Target, a nucleotidyltransferase domain-containing protein from Filobacillus milosensis: MLDVAIKYLKDKINPEYIILFGSQKEGLTHPKSDIDLAYYSIMKITPYELFLIAQELADLIGYDVDLIDLSEATTVMKAQIFYTGEVIFCNNEKVRQEHHMYSYRMYAKLNEEREVILDRIKESGSVYGE

Starting binder, a nanobody (VHH): EVQLQASGGGFVQPGGSLRLSCAASGSLSSLRKVGWFRQAPGKEREFVSAINSRFGLRSYYADSVKGRFTISRDNSKNTVYLQMNSLRAEDTATYYCAPPKGLLRTLRSPYWGQGTQVTVSS

Modelled complex:
């Protein structure tokens, strides 16, 4: 099943790497969970084209498929995918490792900015006690 | 398990707007994806739009409707909406909603239920 998906995606989107993420944990009450795949490719693929590729893959393998373009994912989404996911195909390990480290760096920076905002909110709340 | 029912069709002038509703009989949260499909007389069924509830509510649109239609999801009302703006005569069709589980499998399914008619004419 995953071997078929990897072969199909190699032909359609020429990925540098593919990450299997998400799990049956998100659909614990559903015996046939969706297959969640993230990828990076230098090919530019519109969201609609990617949806069609995912739907064609779903027709081939008999499971519903979600495909995530890592170049379009949010900082939080990238961090979650790299932290919890499993690399199932990689044609460029250097790029994959660089993207992994960069995603964590950006996630850490985002959390630092959120902490500053949250601290300002707490300080504003304490102003009432002048 | 979860049944979807489309409604909200009607007659509208070119350039007008209409909002369709896709109501779920059970919990909409059990469905990751809901799609809108349509069939004009004498034509094959075609994909219009879909919404995925994961990763920040991702939406997808066929090229023919992109920029004019907006799909949205409200779990508290168990409903997916299709806001149709700048309507054209070519949008005249019966509209259906269903969870897409492979586009060919979904489009070829004999079990679509009742759709809602949208007619765009002067």
């Amino acid at each position: 099943m995953l071997d078929v998906a990897i072969k199909y995606l190699k032909d359609k989107i020429n990925p540098e790497y593919i990450i299997l993420f998400g799990s049956q944990k998100e659909g614990l009450t559903h015996p046939k969970s969706d297959i969640d795949l993230a990828y990076y490719s230098i090919m530019k693929i519109t969201p609609y084209e990617l949806f069609l590729i995912a739907q064609e893959l779903a027709d081939l393998i008999g499971y519903d498929v979600d495909l995530i373009d890592l170049s379009e994912a949010t900082t939080v989404m990238k961090a979650q995918i790299f932290y919890t996911g499993e690399v199932i195909f990689c044609n460029n390990e250097k790029v994959r490792q660089e993207h992994h480290m960069y995603s964590y760096r950006m996630y850490a920076k985002l959390n630092e900015e959120r902490e500053v905002i949250l601290d300002r909110i707490k300080e504003s709340g304490s102003v009432y006690g002048e | 398990e979860v049944q979807l029912q489309a409604s909200g069709g009607g007659f509208v002038q070119p350039g007008g707007s209409l909002r369709l509703s896709c109501a779920a009989s059970g919990s909409l949260s059990s469905l990751r994806k809901v799609g809108w499909f349509r069939q004009a007389p004498g034509k094959e069924r075609e994909f219009v739009s879909a919404i995925n509830s994961r990763f920040g509510l991702r939406s997808y649109y066929a090229d023919s409707v992109k920029g004019r239609f907006t799909i949205s999801r409200d779990n508290s009302k168990n409903t997916v909406y299709l806001q149709m703006n700048s309507l054209r005569a070519e949008d005249t069709a019966t509209y259906y909603c269903a969870p897409p589980k492979g586009l060919l499998r979904t489009l070829r399914s004999p079990y679509w239920g009742q759709g809602t008619q949208v007619t765009v004419s002067s």

Both chains are numbered sequentially, without an antibody numbering scheme. The site combines hydrophobic residues (F21, P47, Y48, F51, I68, M77), a cluster of aspartates on loops and strands (D34, D36, D64, D66), and a helical face bearing Q55 and D59. At the start, binder residues R32 and K33 in CDR1 and R54 in CDR2 form salt bridges with the aspartate cluster. The binder's F47, A50 and Y60 gather around target F51, its F55 lies against F21, I68 and M77, and its CDR3 backbone hydrogen-bonds to Q55 and D59. All structures and changes in binding described here come from computation, not experiment. Mutations are always in the binder, and each mutant is compared with the parent sequence, the best design up to that point.

K33L is predicted to be harmful. The CDR1 lysine forms salt bridges with target D64 and D66, whereas leucine rests against target F51 instead. Binder R105 also gains a hydrogen bond to the backbone of target A58. The modest hydrophobic contact apparently does not repay the lost charge pairing, and the parent sequence is kept.

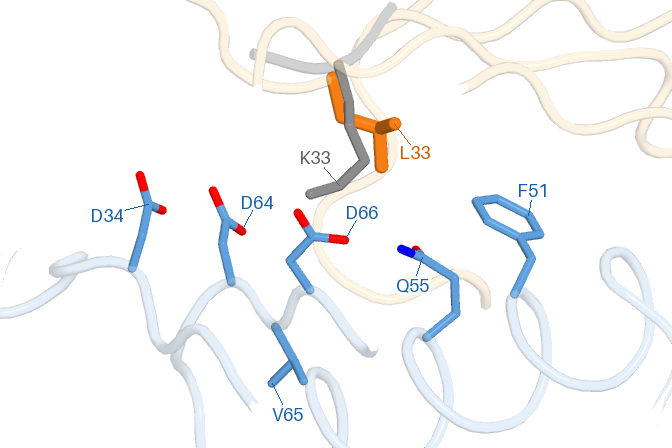
K33L near target F51, D64 and D66, with the old side chain in gray, the new one in orange and target residues in blue. These views use one predicted model apiece and draw its polar contacts as dashes; some don't hold up in repeat predictions, and the text doesn't count them.

Together, K101Y and G102L in CDR3 are predicted to be very harmful. In the parent sequence, K101 only grazes target Q55, A58, D59 and D64, while the G102 backbone hydrogen-bonds to Q55. The mutant cannot be placed on the target with confidence. Added bulk may disturb the loop, but this pair does not show which mutation is responsible.

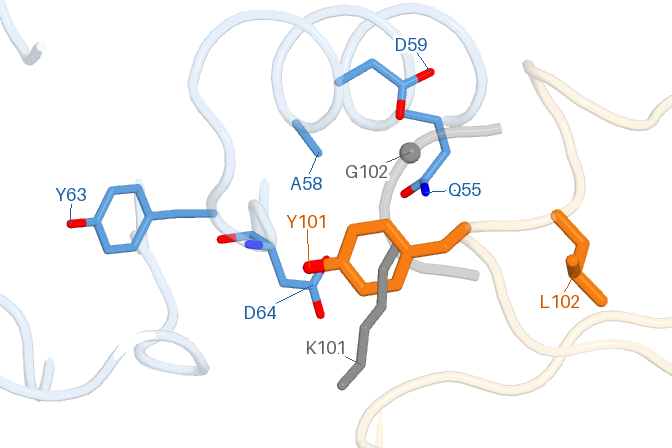
K101Y and G102L with target Q55, A58, D59, Y63 and D64.

The combination of R58K and L103N is predicted to be harmless, though no improvement. R58 in CDR2 is marginal to the interface, and lysine there makes no persistent contact. L103 lies against target Q55 and hydrogen-bonds through its backbone to Q55 and D59, whereas asparagine lies against E56 and D59. Binder L104 and R105 lose their backbone bonds to D59, but P100 gains contacts with target F51 and Q55, and K33 bonds to the backbone of target V65. Gains and losses seem to balance, and neither mutation is retained.

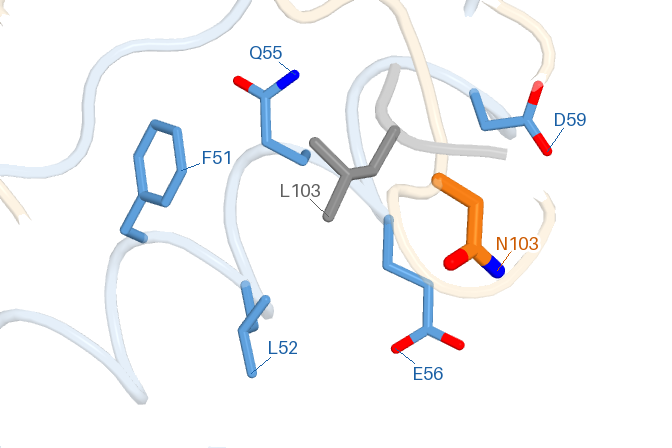
L103N with target F51, L52, Q55, E56 and D59.

For L103R, the predicted effect is harmful. Arginine forms a salt bridge with target D59, but the binder shifts, and the backbone hydrogen bonds from positions 102, 103 and 104 to the target helix disappear. New contacts from binder K33 to V65 and from P100 to F51 do not rescue it. A complementary charge is probably worth little when it comes with a displaced loop.

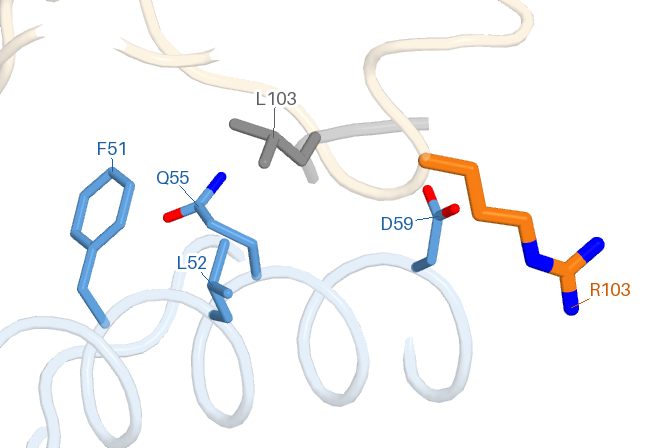
L103R with target F51, L52, Q55 and D59.

G102P alone is predicted to be severely harmful. The parent's glycine bonds to target Q55 through its backbone, whereas the mutant has no reliable bound arrangement. Proline lacks an amide hydrogen and restricts backbone angles, so the loop may need the small size or conformational freedom of glycine.

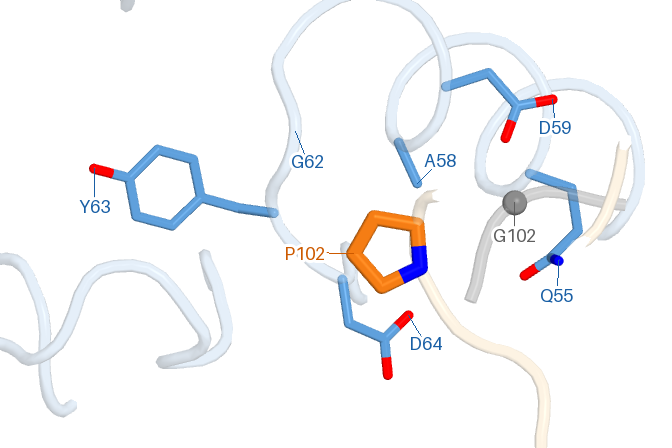
G102P with target Q55, A58, D59, G62, Y63 and D64.

Pairing L103I with L104K is predicted to be neutral. Isoleucine preserves the backbone bonds to target Q55 and D59 and the side-chain contact with Q55. Lysine, like the leucine it replaces, lies against D59 and bonds to it through the backbone. Binder R54 adds a salt bridge to target D66, and R105 settles against D59, without a net benefit. These side chains seem interchangeable while the backbone stays in place, and the parent sequence is unchanged.

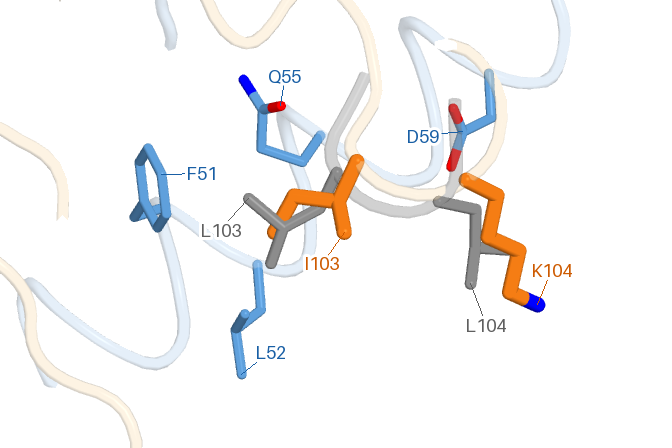
L103I and L104K with target F51, L52, Q55 and D59.

K33W with L57D is predicted to be helpful. Tryptophan gives up the salt bridges to target D64 and D66 and lies against F51, while CDR2 position 57 has no lasting target contact as either leucine or aspartate. Binder R54 now also reaches target F21, and F55 reaches I81. A broad aromatic ring may compensate for the lost charge where leucine does not, although an indirect contribution from L57D cannot be excluded. Both mutations enter the parent sequence.

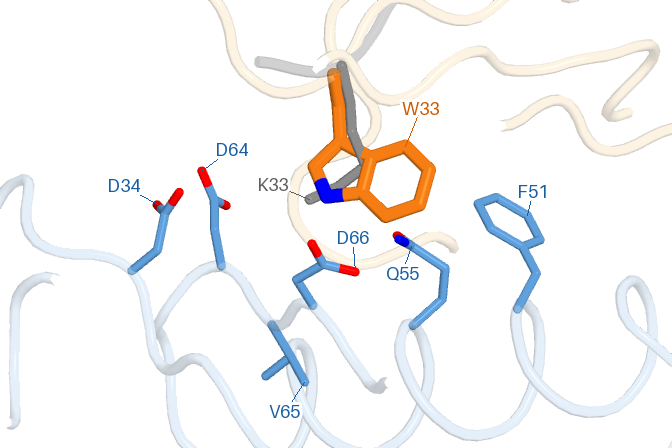
K33W with target D34, F51, Q55, D64, V65 and D66.

In this new background, W33M is predicted to be harmful. Methionine still touches target F51, and binder L103 joins it, but the contacts from R54 to F21 and from F55 to I81 are lost. Since D57 is still present, the tryptophan itself matters, perhaps by seating the binder so that CDR2 fits more closely.

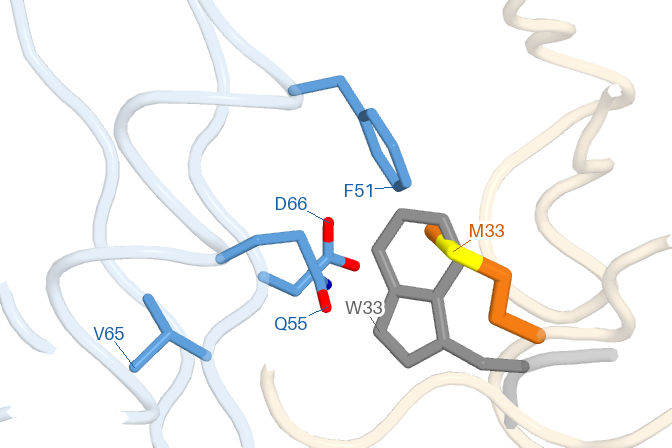
W33M with target F51, Q55, V65 and D66.

The prediction for L104T is that it is helpful. Threonine keeps the backbone hydrogen bond to target D59 and adds another through its side chain, while binder K101 loses a contact with target D64. A short hydroxyl-bearing residue plausibly suits this carboxylate because it can bond right beside the existing backbone interaction. T104 joins W33 and D57 in the parent sequence.

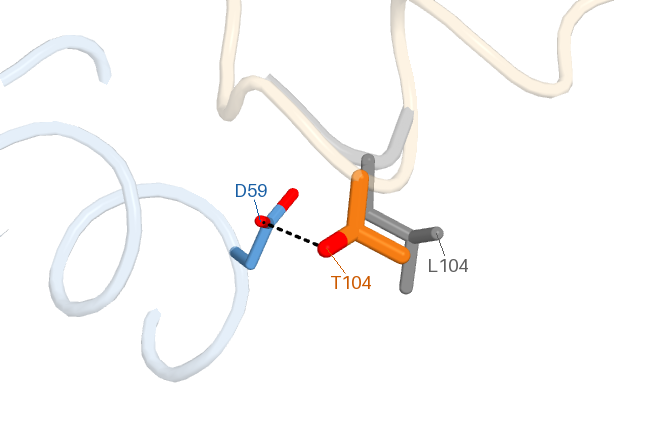
L104T with target D59.

Combining G102P with L103Y is predicted to be strongly harmful. Both parent residues bond to target Q55 through their backbones, and L103 also rests against it, but the mutant yields no dependable model of the complex. G102P alone does the same in the earlier background, so proline is a likely sufficient cause and little can be said about tyrosine.

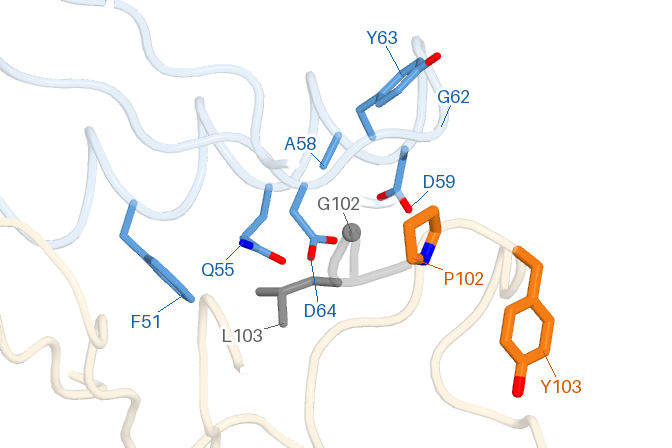
G102P and L103Y, laid onto the parent's pose, with target F51, Q55, A58, D59, G62, Y63 and D64.

F55V has a large harmful effect in the prediction. The CDR2 phenylalanine spans target F21, I68, M77, Q80 and I81, whereas valine reaches only M77. Binder R54 also loses F21, and framework residue D63 loses target Y48. Valine is hydrophobic but seems too short to fill this largely nonpolar pocket.

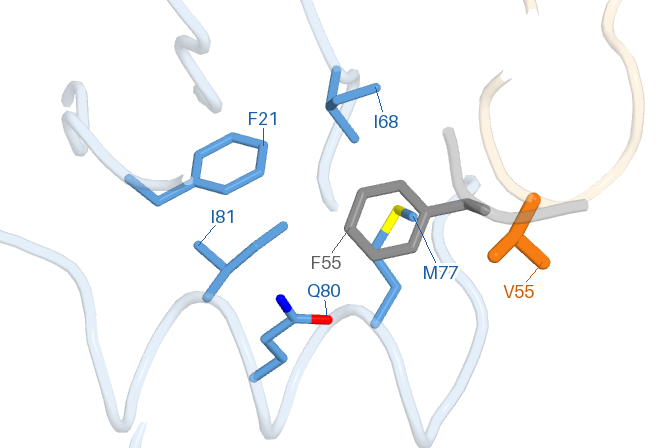
F55V with target F21, I68, M77, Q80 and I81.

G102I is predicted to be highly harmful. Isoleucine holds no stable contact with the target, and the backbone bonds from positions 102 and 103 to Q55 both vanish. Binder T104 gains some packing against D59, but R54 loses F21 and F55 loses I81. Isoleucine retains an amide hydrogen, so this result suggests that the position needs glycine's compactness or flexibility, not simply a hydrogen-bond donor.

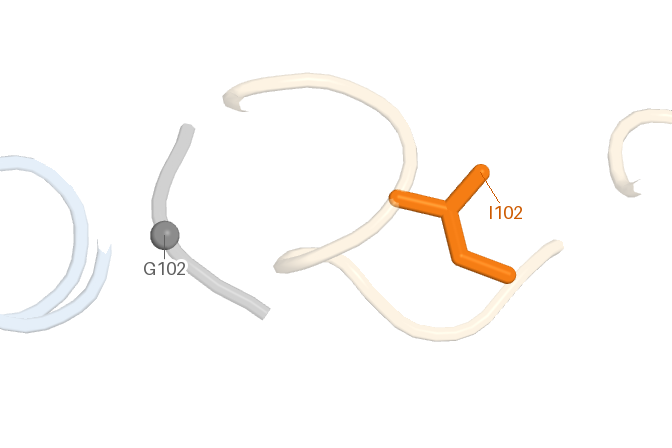
G102I with the parent binder laid onto the mutant's pose, where no target residue is close enough to be drawn.

W33F and F55L together are predicted to be very harmful. Phenylalanine at 33 maintains contact with target F51, but leucine at 55 keeps only F21 and loses I68, M77, Q80 and I81. Binder D63 also leaves Y48, while R32, Y60 and K101 gain contacts with target D66, Y48 and D64, respectively. The underfilled pocket recalls F55V and is the likelier cause, although W33F may contribute.

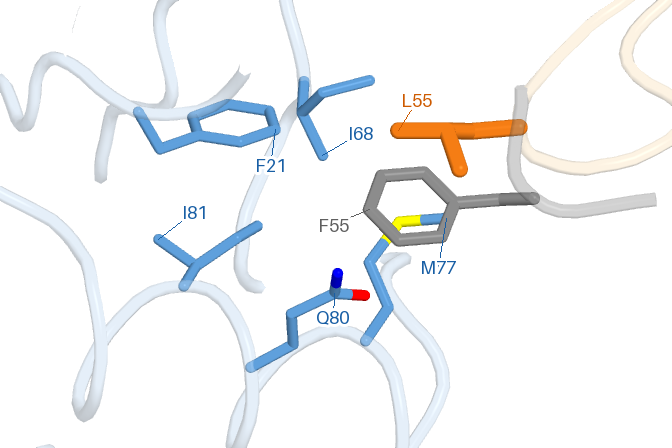
F55L with target F21, I68, M77, Q80 and I81.

Substantial harm is predicted for R32Y. The CDR1 arginine lies against target D34 and forms salt bridges with D34 and D36, whereas the tyrosine mutant has no well-defined placement on the target. An uncharged ring cannot replace those ion pairs, which probably anchor the binder on the acidic cluster.

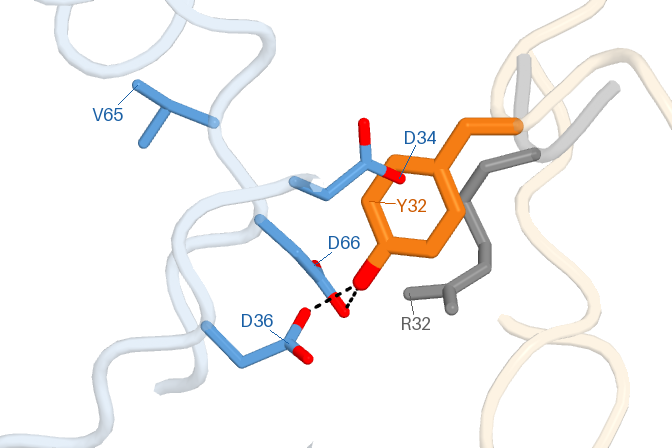
R32Y with target D34, D36, V65 and D66.

The double mutant R32N and F55W is predicted to be severely harmful. Asparagine still touches target D34 but forms neither salt bridge. Tryptophan retains F21, I68, M77 and Q80 and loses I81, while the contacts from binder R54 to F21 and from D63 to Y48 also disappear. With the pocket still mostly occupied, the missing charge at 32 is a plausible explanation, but the two effects are not separated.

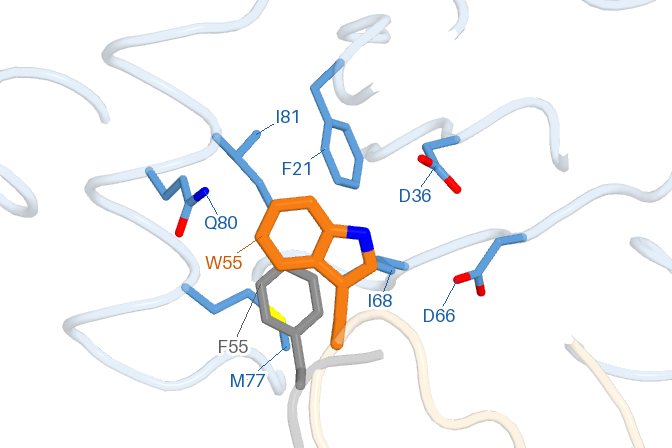
F55W with target F21, D36, D66, I68, M77, Q80 and I81.

R54Y with L103M is predicted to be harmless, leaving binding about the same. Tyrosine keeps the contact with target F21 but gives up the salt bridge to D36. Methionine keeps the Q55 interactions and adds a contact with F51 and a backbone bond to D59. Binder W33 and R58 gain contacts with target D66 and I68, and K101 forms a salt bridge with D64. The R54 salt bridge thus seems replaceable in this combination, and the parent sequence is retained.

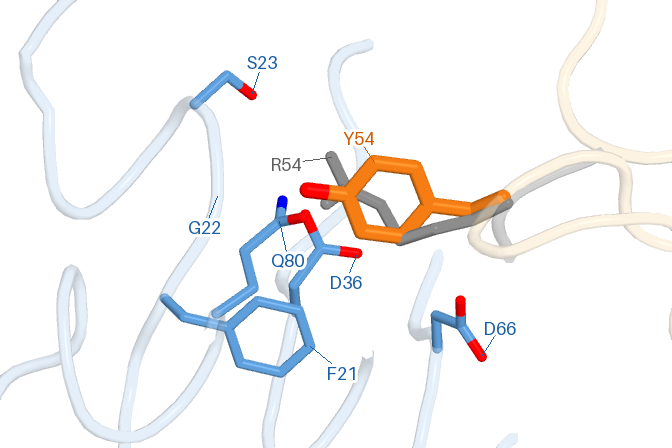
R54Y with target F21, G22, S23, D36, D66 and Q80.

The best design overall carries K33W, L57D and L104T. It is predicted to bind far better than the starting nanobody, with moderate confidence in the modelled interface.

Final sequence: EVQLQASGGGFVQPGGSLRLSCAASGSLSSLRWVGWFRQAPGKEREFVSAINSRFGDRSYYADSVKGRFTISRDNSKNTVYLQMNSLRAEDTATYYCAPPKGLTRTLRSPYWGQGTQVTVSS

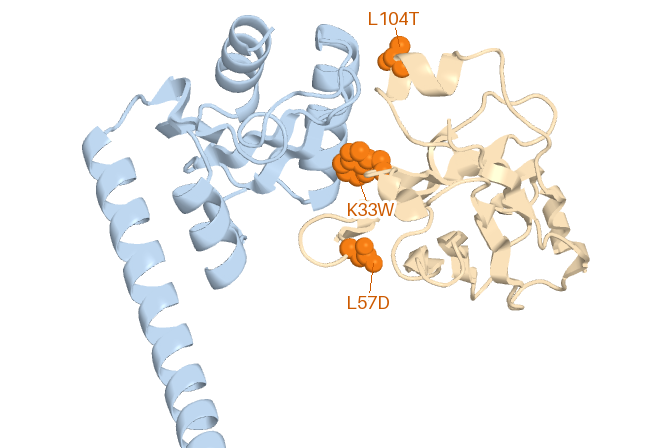
The whole final complex, with the target in pale blue, the binder in pale orange and side chains that differ from the start as orange spheres.

The predictions favor a binder that meets this target with charge, aromatic surface and a well-placed backbone. Target D34 and D36 call for arginine at binder position 32. The pocket formed by F21, I68, M77, Q80 and I81 is best served by phenylalanine at 55. Target F51 favors tryptophan at 33, alongside the binder's F47, A50 and Y60, which are not varied here. The helical face at Q55 and D59 takes backbone hydrogen bonds from CDR3 residues 102 to 105, with glycine at 102 and a threonine hydroxyl at 104. Positions 54, 58 and 103 tolerate some substitutions in the pairs examined, and the separate value of D57 is unresolved. The predictions argue against removing the charge at 32, shrinking the side chain at 55, using leucine or methionine at 33, replacing G102 with proline or a bulky residue, and placing arginine at 103, where a new salt bridge comes at the expense of the loop's backbone bonds.